# Stepwise Substitutions in a Minibinder for UPF0102 Protein ENK29_02220

The target is UPF0102 protein ENK29_02220 from Gammaproteobacteria.

Target sequence: MERAVPSPSQAAGRKAEDLACDHLRARGLTCLARNFRCRQGEIDLVMKEGDTIVFVEVRARRGTRFGSAEESIDWRKQRKIVATARHFLHIRRLYSCAARFDVITLSGNEDRTRIRWIRDAFTAG

Starting design, the first template: MQEVFDEASDYLFDKLPSVLPVYMDGDKLVVEIDKEGDGNIEVYVIDLNDPNVMEKVKEIVKEN

Co-folded model of the target and the binder:
């Protein structure tokens, strides 16, 4: 009985990415690309802060729970994001630009959304 | 719009080896192609609200 059109969580996911992008823009970052996809993987947001390229993973949590394992990005996902970021820098010929990996977590309900911006959430290794 | 982006992206990566990235810029699907492998990038932009997105994507593949 639950084979309906895309779930509310998918709609919430798209809105979460919009909110994350707006949050970062309000803090002086500019958006270079959304859903940047190549054969190596994909990155939710590619932003710029000054001369630094900021690769952003956006995560939406239902409710306000603490300590969810879903807050950490597993090693395989991190590797794909790093590979995709390297591809972005290569095709844009940004060989000497500083780069970092951030996470935005959105949580709460329809009436209230909390945004947590985690700078330097992980490294290229 | 995400569904159409995902379908288009899957098709492009499956059918067109020369595709570099695919991404969204607002409501636009952006496809960048290095057809000759020489660093000269061709850019295609398709409105994701267009009912003919997949037809246009297939034309890109045919041309490249």
């Amino acid at each position: 009985m639950e084979r309906a059109v895309p779930s509310p969580s998918q709609a919430a996911g798209r809105k979460a990415e919009d909110l994350a992008c707006d949050h970062l823009r309000a803090r002086g970052l500019t958006c270079l690309a959304r859903n940047f996809r190549c054969r190596q993987g994909e990155i939710d947001l590619v932003m710029k802060e000054g001369d630094t390229i900021v690769f952003v993973e956006v995560r939406a949590r239902r409710g306000t729970r603490f300590g969810s394992a879903e807050e950490s990005i597993d090693w395989r996902k991190q590797r794909k994001i790093v590979a995709t970021a390297r591809h972005f820098l290569h095709i844009r010929r940004l060989y000497s630009c500083a780069a970092r990996f951030d996470v935005i977590t959105l949580s709460g309900n329809e009436d209230r959304t909390r945004i947590r911006w985690i700078r330097d959430a992980f490294t290229a290794g | 719009m995400q569904e159409v982006f995902d379908e288009a992206s899957d098709y492009l990566f499956d059918k067109l080896p020369s595709v570099l990235p695919v991404y969204m810029d607002g409501d636009k699907l952006v496809v960048e192609i290095d057809k000759e492998g020489d660093g000269n990038i061709e850019v295609y932009v398709i409105d994701l609200n267009d009912p003919n997105v997949m037809e246009k994507v297939k034309e890109i593949v045919k041309e490249n």

No binding was measured for this document: the structures and the outcomes alike are computed predictions.

1. Step 1 makes one substitution, M24→D, in strand 1 of the binder. Predicted affinity is lower, so the starting design remains the template. M24 pairs with the target's R34 through backbone hydrogen bonds, and D24 keeps that pairing. The new side chain adds a salt bridge with the target's R14 and contacts with R34 and N35. These polar gains do not pay in the prediction, perhaps because a large nonpolar side chain has been exchanged for a small charged one.

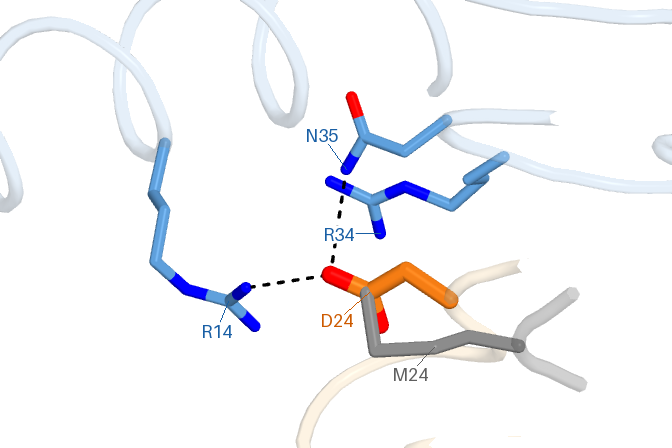
Close-up of M24→D, with the old side chain in gray, the new one in orange, and the target's R14, R34 and N35 in blue. Only one of the repeated predictions is pictured each time, with dashes for its possible hydrogen bonds; the text counts only contacts that most of the models share.

2. In step 2 the substitution is D10→E, in helix 1. The predicted affinity is about the same, and the template stays as it is. D10 forms a salt bridge with the target's R37, while the longer E10 holds no steady contact. The binder's D6, on the same helix, now forms a salt bridge with R37 instead. One acid standing in for another probably explains why so little changes.

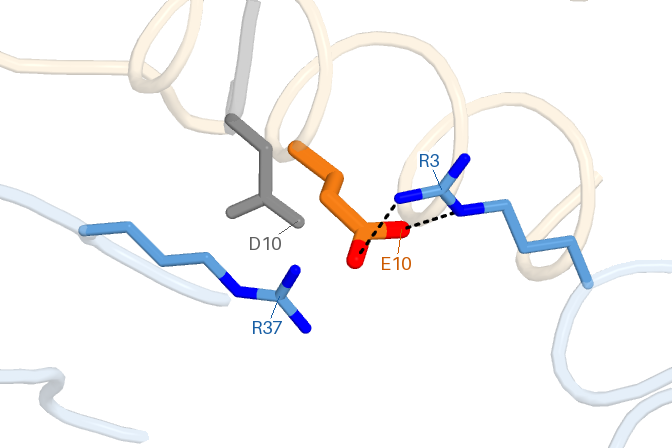
Close-up of D10→E, with the target's R3 and R37.

3. Step 3 combines G26→E, N40→E and I41→P, all in loops of the binder. This version is predicted to bind better and becomes the new template. G26 touches nothing steadily, whereas E26 forms a salt bridge with the target's R25. Positions 40 and 41 have no steady target contact before or after. The opposite charges at E26 and R25 may contribute, but the three substitutions are not tested apart, so none can be given the credit.

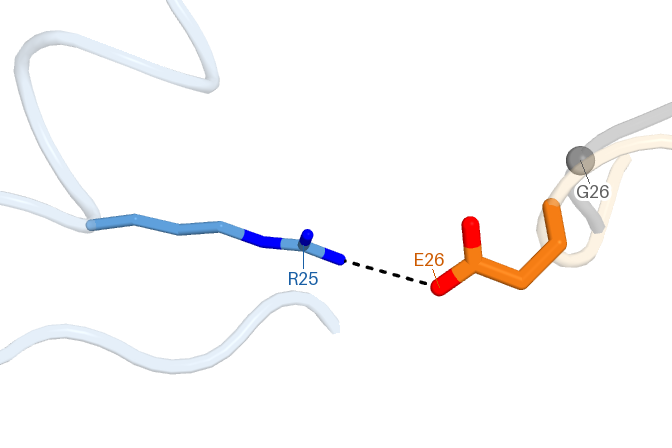
Close-up of G26→E, with the target's R25.

4. Step 4 brings together Q2→E, D10→E and F13→M, all in helix 1. Predicted affinity is far lower, and the template from step 3 stands. F13 lies against the target's R37, C38 and R39; M13 keeps the last two and the backbone hydrogen bond to R39, but loses R37. E10 gives up its salt bridge with R37, which D6 again takes over. Since D10→E alone changed little in step 2, the loss of the aromatic ring is a plausible contributor, though Q2→E is not separated from it.

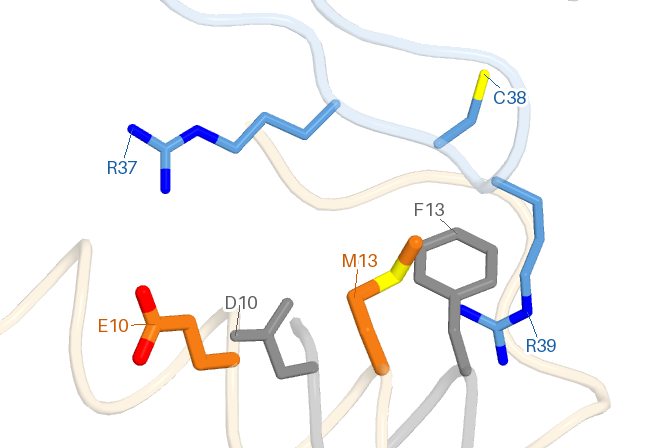
Close-up of F13→M and D10→E, with the target's R37, C38 and R39.

5. Step 5 joins Q2→L in helix 1, M24→A in strand 1 and E32→K in strand 2. It is predicted to bind far worse, and the template is retained. In the template, M24 packs against the target's R34 as well as pairing with its backbone, and E32 forms a salt bridge with R92. The model of the new complex is too uncertain for its contacts to be read. One likely problem is K32, which would place a positive charge where an acid had faced an arginine.

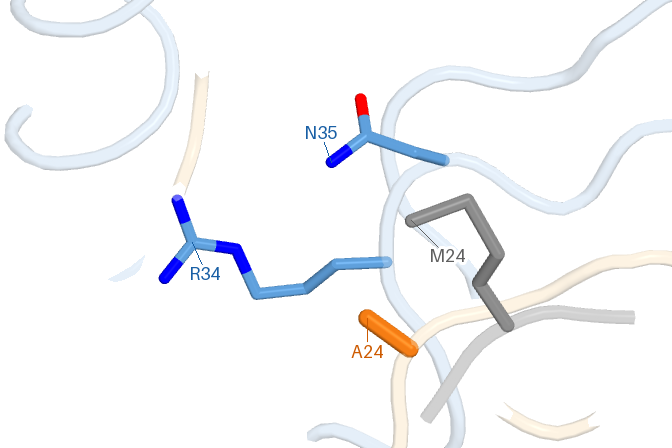
Close-up of M24→A, with the target's R34 and N35.

6. The substitutions in step 6 are F5→L in helix 1, S18→F in a loop and E26→D in another loop. The result is a far lower predicted affinity, and the template does not change. L5 still packs on the target's N35 and also reaches R37. F18 makes only slight contact with R39, much as S18 did. D26 loses the salt bridge with R25, perhaps because its side chain is shorter. That seems a small loss beside so large a drop, which the contacts do not fully explain.

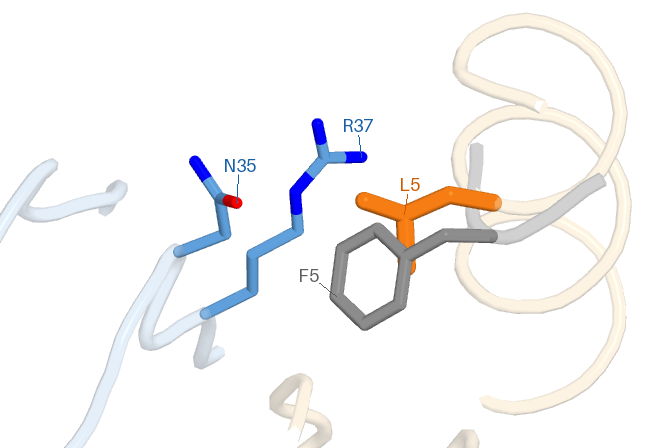
Close-up of F5→L, with the target's N35 and R37.

7. Step 7 pairs two strand 1 substitutions, L20→F and P21→L, with Q2→P in helix 1. Worse binding is predicted, so the step 3 design is kept as the template. Locally, little seems wrong: F20 packs more firmly on the target's H87 and I91, L21 keeps P21's contacts with F36 and I91, and P2 packs on R14. Elsewhere, however, the binder's E32 loses its salt bridge with R92. That lost charge pairing may outweigh the added nonpolar contact.

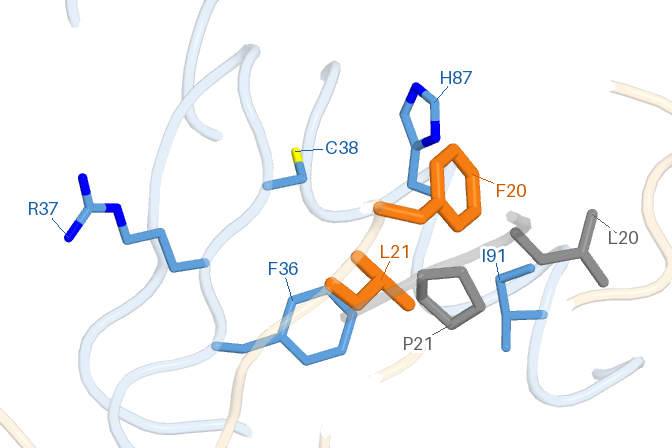
Close-up of P21→L and L20→F, with the target's F36, R37, C38, H87 and I91.

8. Step 8 changes P21→H and D25→L in strand 1 and E32→Y in strand 2. Predicted affinity is far higher, and this design becomes the new template. H21 keeps the contacts with the target's F36 and I91, adds C38 and H87, and hydrogen-bonds to H87. L25 packs on C31 and L32, where D25 touched nothing steadily. Y32 trades the salt bridge with R92 for packing on I91 and R92 plus a hydrogen bond to R92. Side chains that combine nonpolar surface with hydrogen bonding seem to suit this mixed patch, but the shares of the three remain unknown.

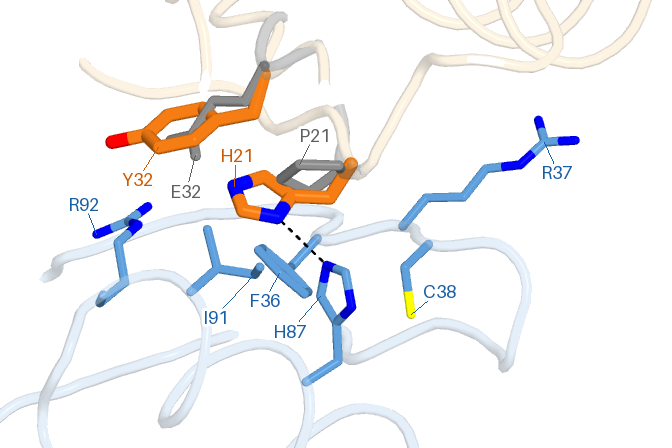
Close-up of P21→H and E32→Y, with the old binder laid onto the new pose and the target's F36, R37, C38, H87, I91 and R92.

9. Step 9 places E3→K, F5→H and D10→E together in helix 1. The combination is predicted to bind worse, and the step 8 design remains the template. H5 still packs on the target's N35 and adds a hydrogen bond to its backbone. E10 barely reaches R37, where D10 had a salt bridge, and K3 finds no steady contact. Swapping an acid for a lysine near an arginine-rich surface is probably unfavorable, although the three effects are not separated.

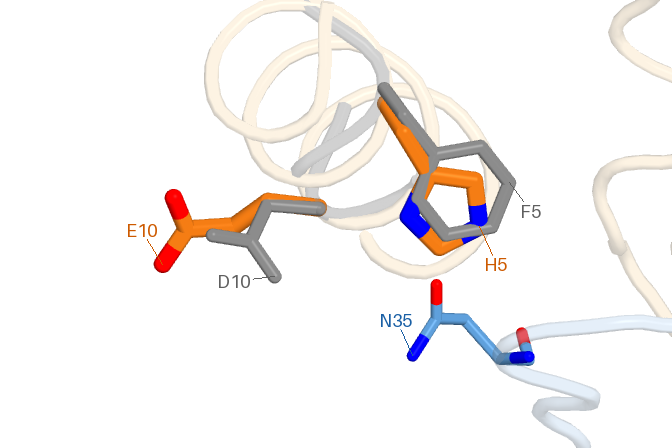
Close-up of F5→H and D10→E, with the old binder laid onto the new pose and the target's N35.

10. Step 10 makes the single substitution I46→F, in strand 3. The prediction hardly moves, and the template is unchanged. Neither I46 nor F46 has a steady contact with the target. The binder's D6 gains a salt bridge with the target's R14, without visible benefit. With position 46 away from the interface, a larger nonpolar side chain has little there to act on.

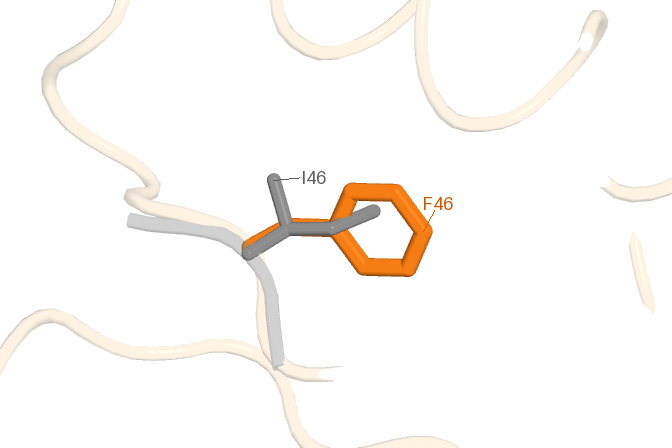
Close-up of I46→F, where no target residue is close enough to be drawn.

11. In step 11, F13→M in helix 1 is combined with V22→S in strand 1 and E40→T in a loop. Predicted affinity falls, and the template is kept. As in step 4, M13 loses F13's contact with the target's R37 but keeps C38 and R39. S22 preserves the backbone pairing with R37. T40, being uncharged, cannot keep the salt bridge that E40 forms with R93 in this template. The smaller, non-aromatic M13 is again a plausible cause, but not an isolated one.

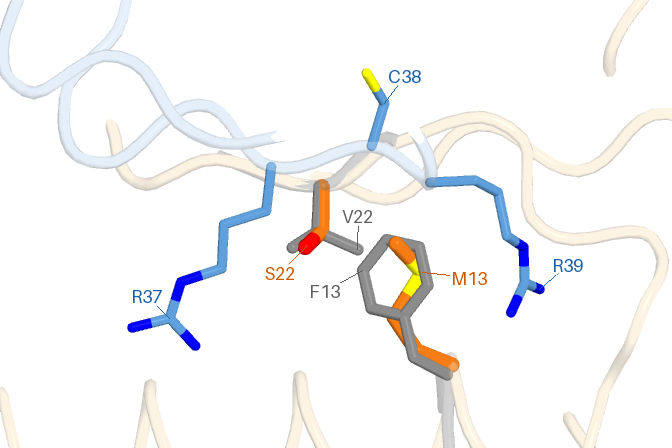
Close-up of F13→M and V22→S, with the target's R37, C38 and R39.

12. Step 12 consists of F5→A in helix 1, V19→A in a loop and Y23→H in strand 1. It is predicted to bind far worse, so the template stays in place. A5 loses the packing of F5 on the target's N35. H23 keeps A33, F36 and a hydrogen bond to R92, but no longer packs on R92 as Y23 does. Backbone hydrogen bonds from the binder's P17 and L20 to R39 and H87 also disappear. The shared theme is lost side-chain bulk, which may loosen the fit.

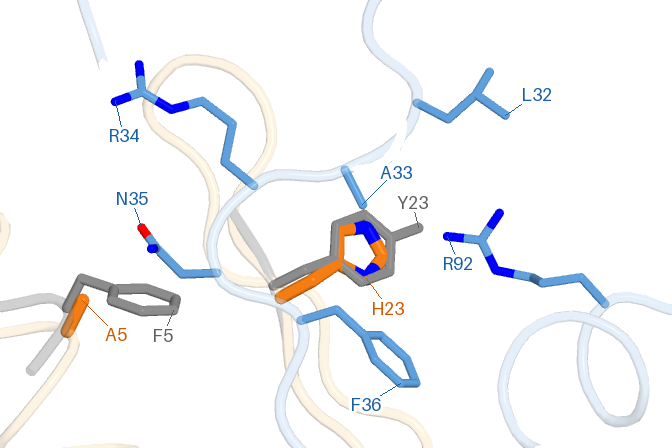
Close-up of Y23→H and F5→A, with the target's L32, A33, R34, N35, F36 and R92.

13. Step 13 tests V43→E alone, in strand 3. The prediction is for better binding, and the design is carried forward as the new template. Neither V43 nor E43 makes a steady contact with the target, and no other contact is seen to change. The contacts therefore do not explain the gain.

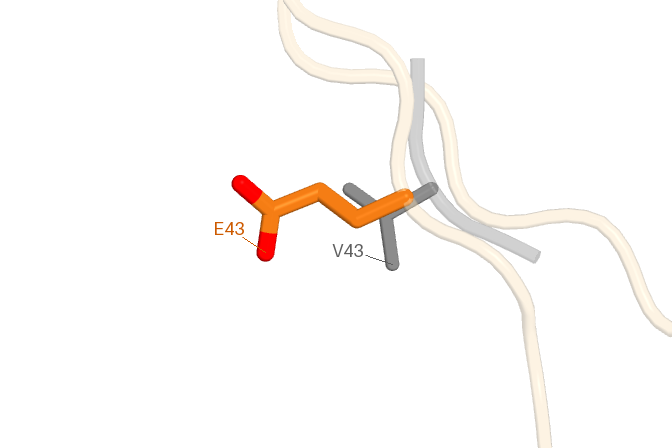
Close-up of V43→E, where no target residue is close enough to be drawn.

14. Step 14 alters helix 1 at three places: Q2→E, D6→W and F13→E. Predicted affinity is far lower, and the step 13 design remains the template. E2 gains salt bridges with the target's K15 and R34, but sits near the like charge of D18. W6 leaves R3 and packs on N35 and R37. E13 forms a salt bridge with R37 but loses F13's packing on C38 and R39 and its backbone hydrogen bond to R39. The new charge pairs probably do not make up for the lost aromatic contact.

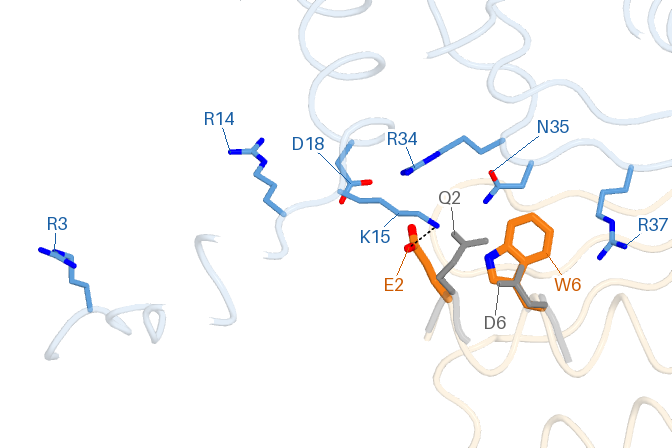
Close-up of Q2→E and D6→W, with the target's R3, R14, K15, D18, R34, N35 and R37.

15. Step 15 is E40→R, in a loop. Its predicted affinity is about the same, and the template is not replaced. E40 forms a salt bridge with the target's R93; R40, with the same charge as R93, makes no steady contact. That pairing therefore seems to count for little in the prediction.

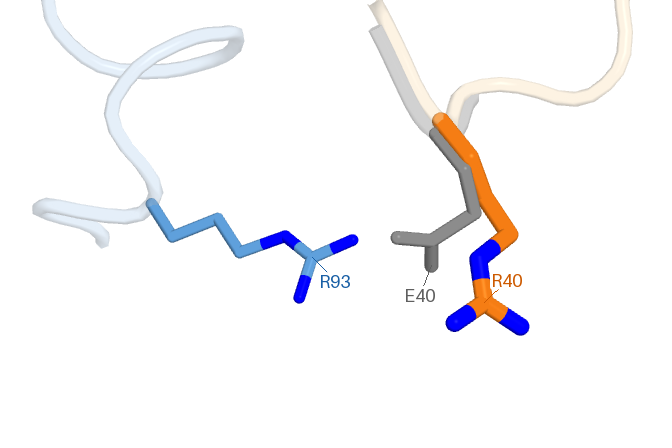
Close-up of E40→R, with the target's R93.

16. Step 16 combines D6→N in helix 1, L20→Y in strand 1 and E40→R in the loop. This version is predicted to bind worse, and the template stands. Y20 packs on the target's H87 and I91, which L20 only brushes, yet N6 loses the packing of D6 on R3. E40→R made little difference alone, so suspicion falls on the other two. Losing a negative charge near R3 may matter, but neither change is isolated.

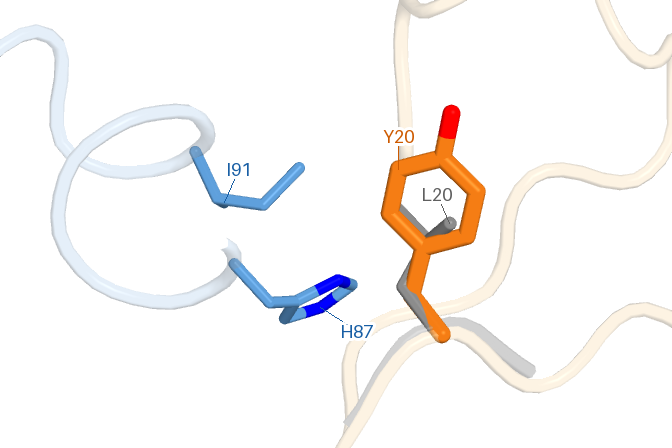
Close-up of L20→Y, with the target's H87 and I91.

The best design overall is the one from step 13, with a predicted affinity far higher than that of the starting design.

Final design: MQEVFDEASDYLFDKLPSVLHVYMLEDKLVVYIDKEGDGEPEEYVIDLNDPNVMEKVKEIVKEN

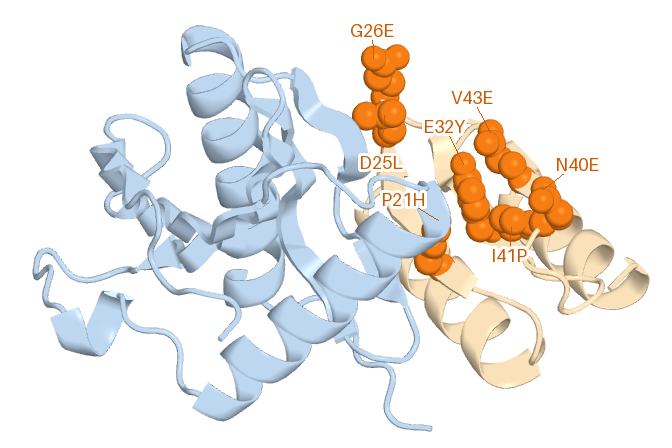
The whole final complex, with the target in pale blue, the binder in pale orange, and the side chains that differ from the start as orange spheres.

**What this target wants from a binder**

The predictions favor a binder that lays strand 1 along the target's strand from C31 to C38, with helix 1 beside it. On the helix, position 13 favors phenylalanine: methionine and glutamate appear only in combinations that fall. Position 5 also favors phenylalanine, with the same doubt for leucine, histidine and alanine. An acid near R37 is useful, but D10→E alone is tolerated.

On strand 1, position 24 favors methionine. Aspartate alone is predicted to be worse there despite its salt bridge, and alanine fails only in company. Tyrosine suits position 23. Histidine at 21, leucine at 25 and, on strand 2, tyrosine at 32 are favored as a set, facing F36, H87, I91, R92 and the C31–L32 stretch.

The predictions advise against trading nonpolar or aromatic packing for a new charge pair, and against placing lysine opposite the target's arginines, though lysine was tried only in combinations. Not every salt bridge matters, as E40→R shows. Nor does every gain come from contact: V43→E helps in the prediction for reasons the interface does not reveal.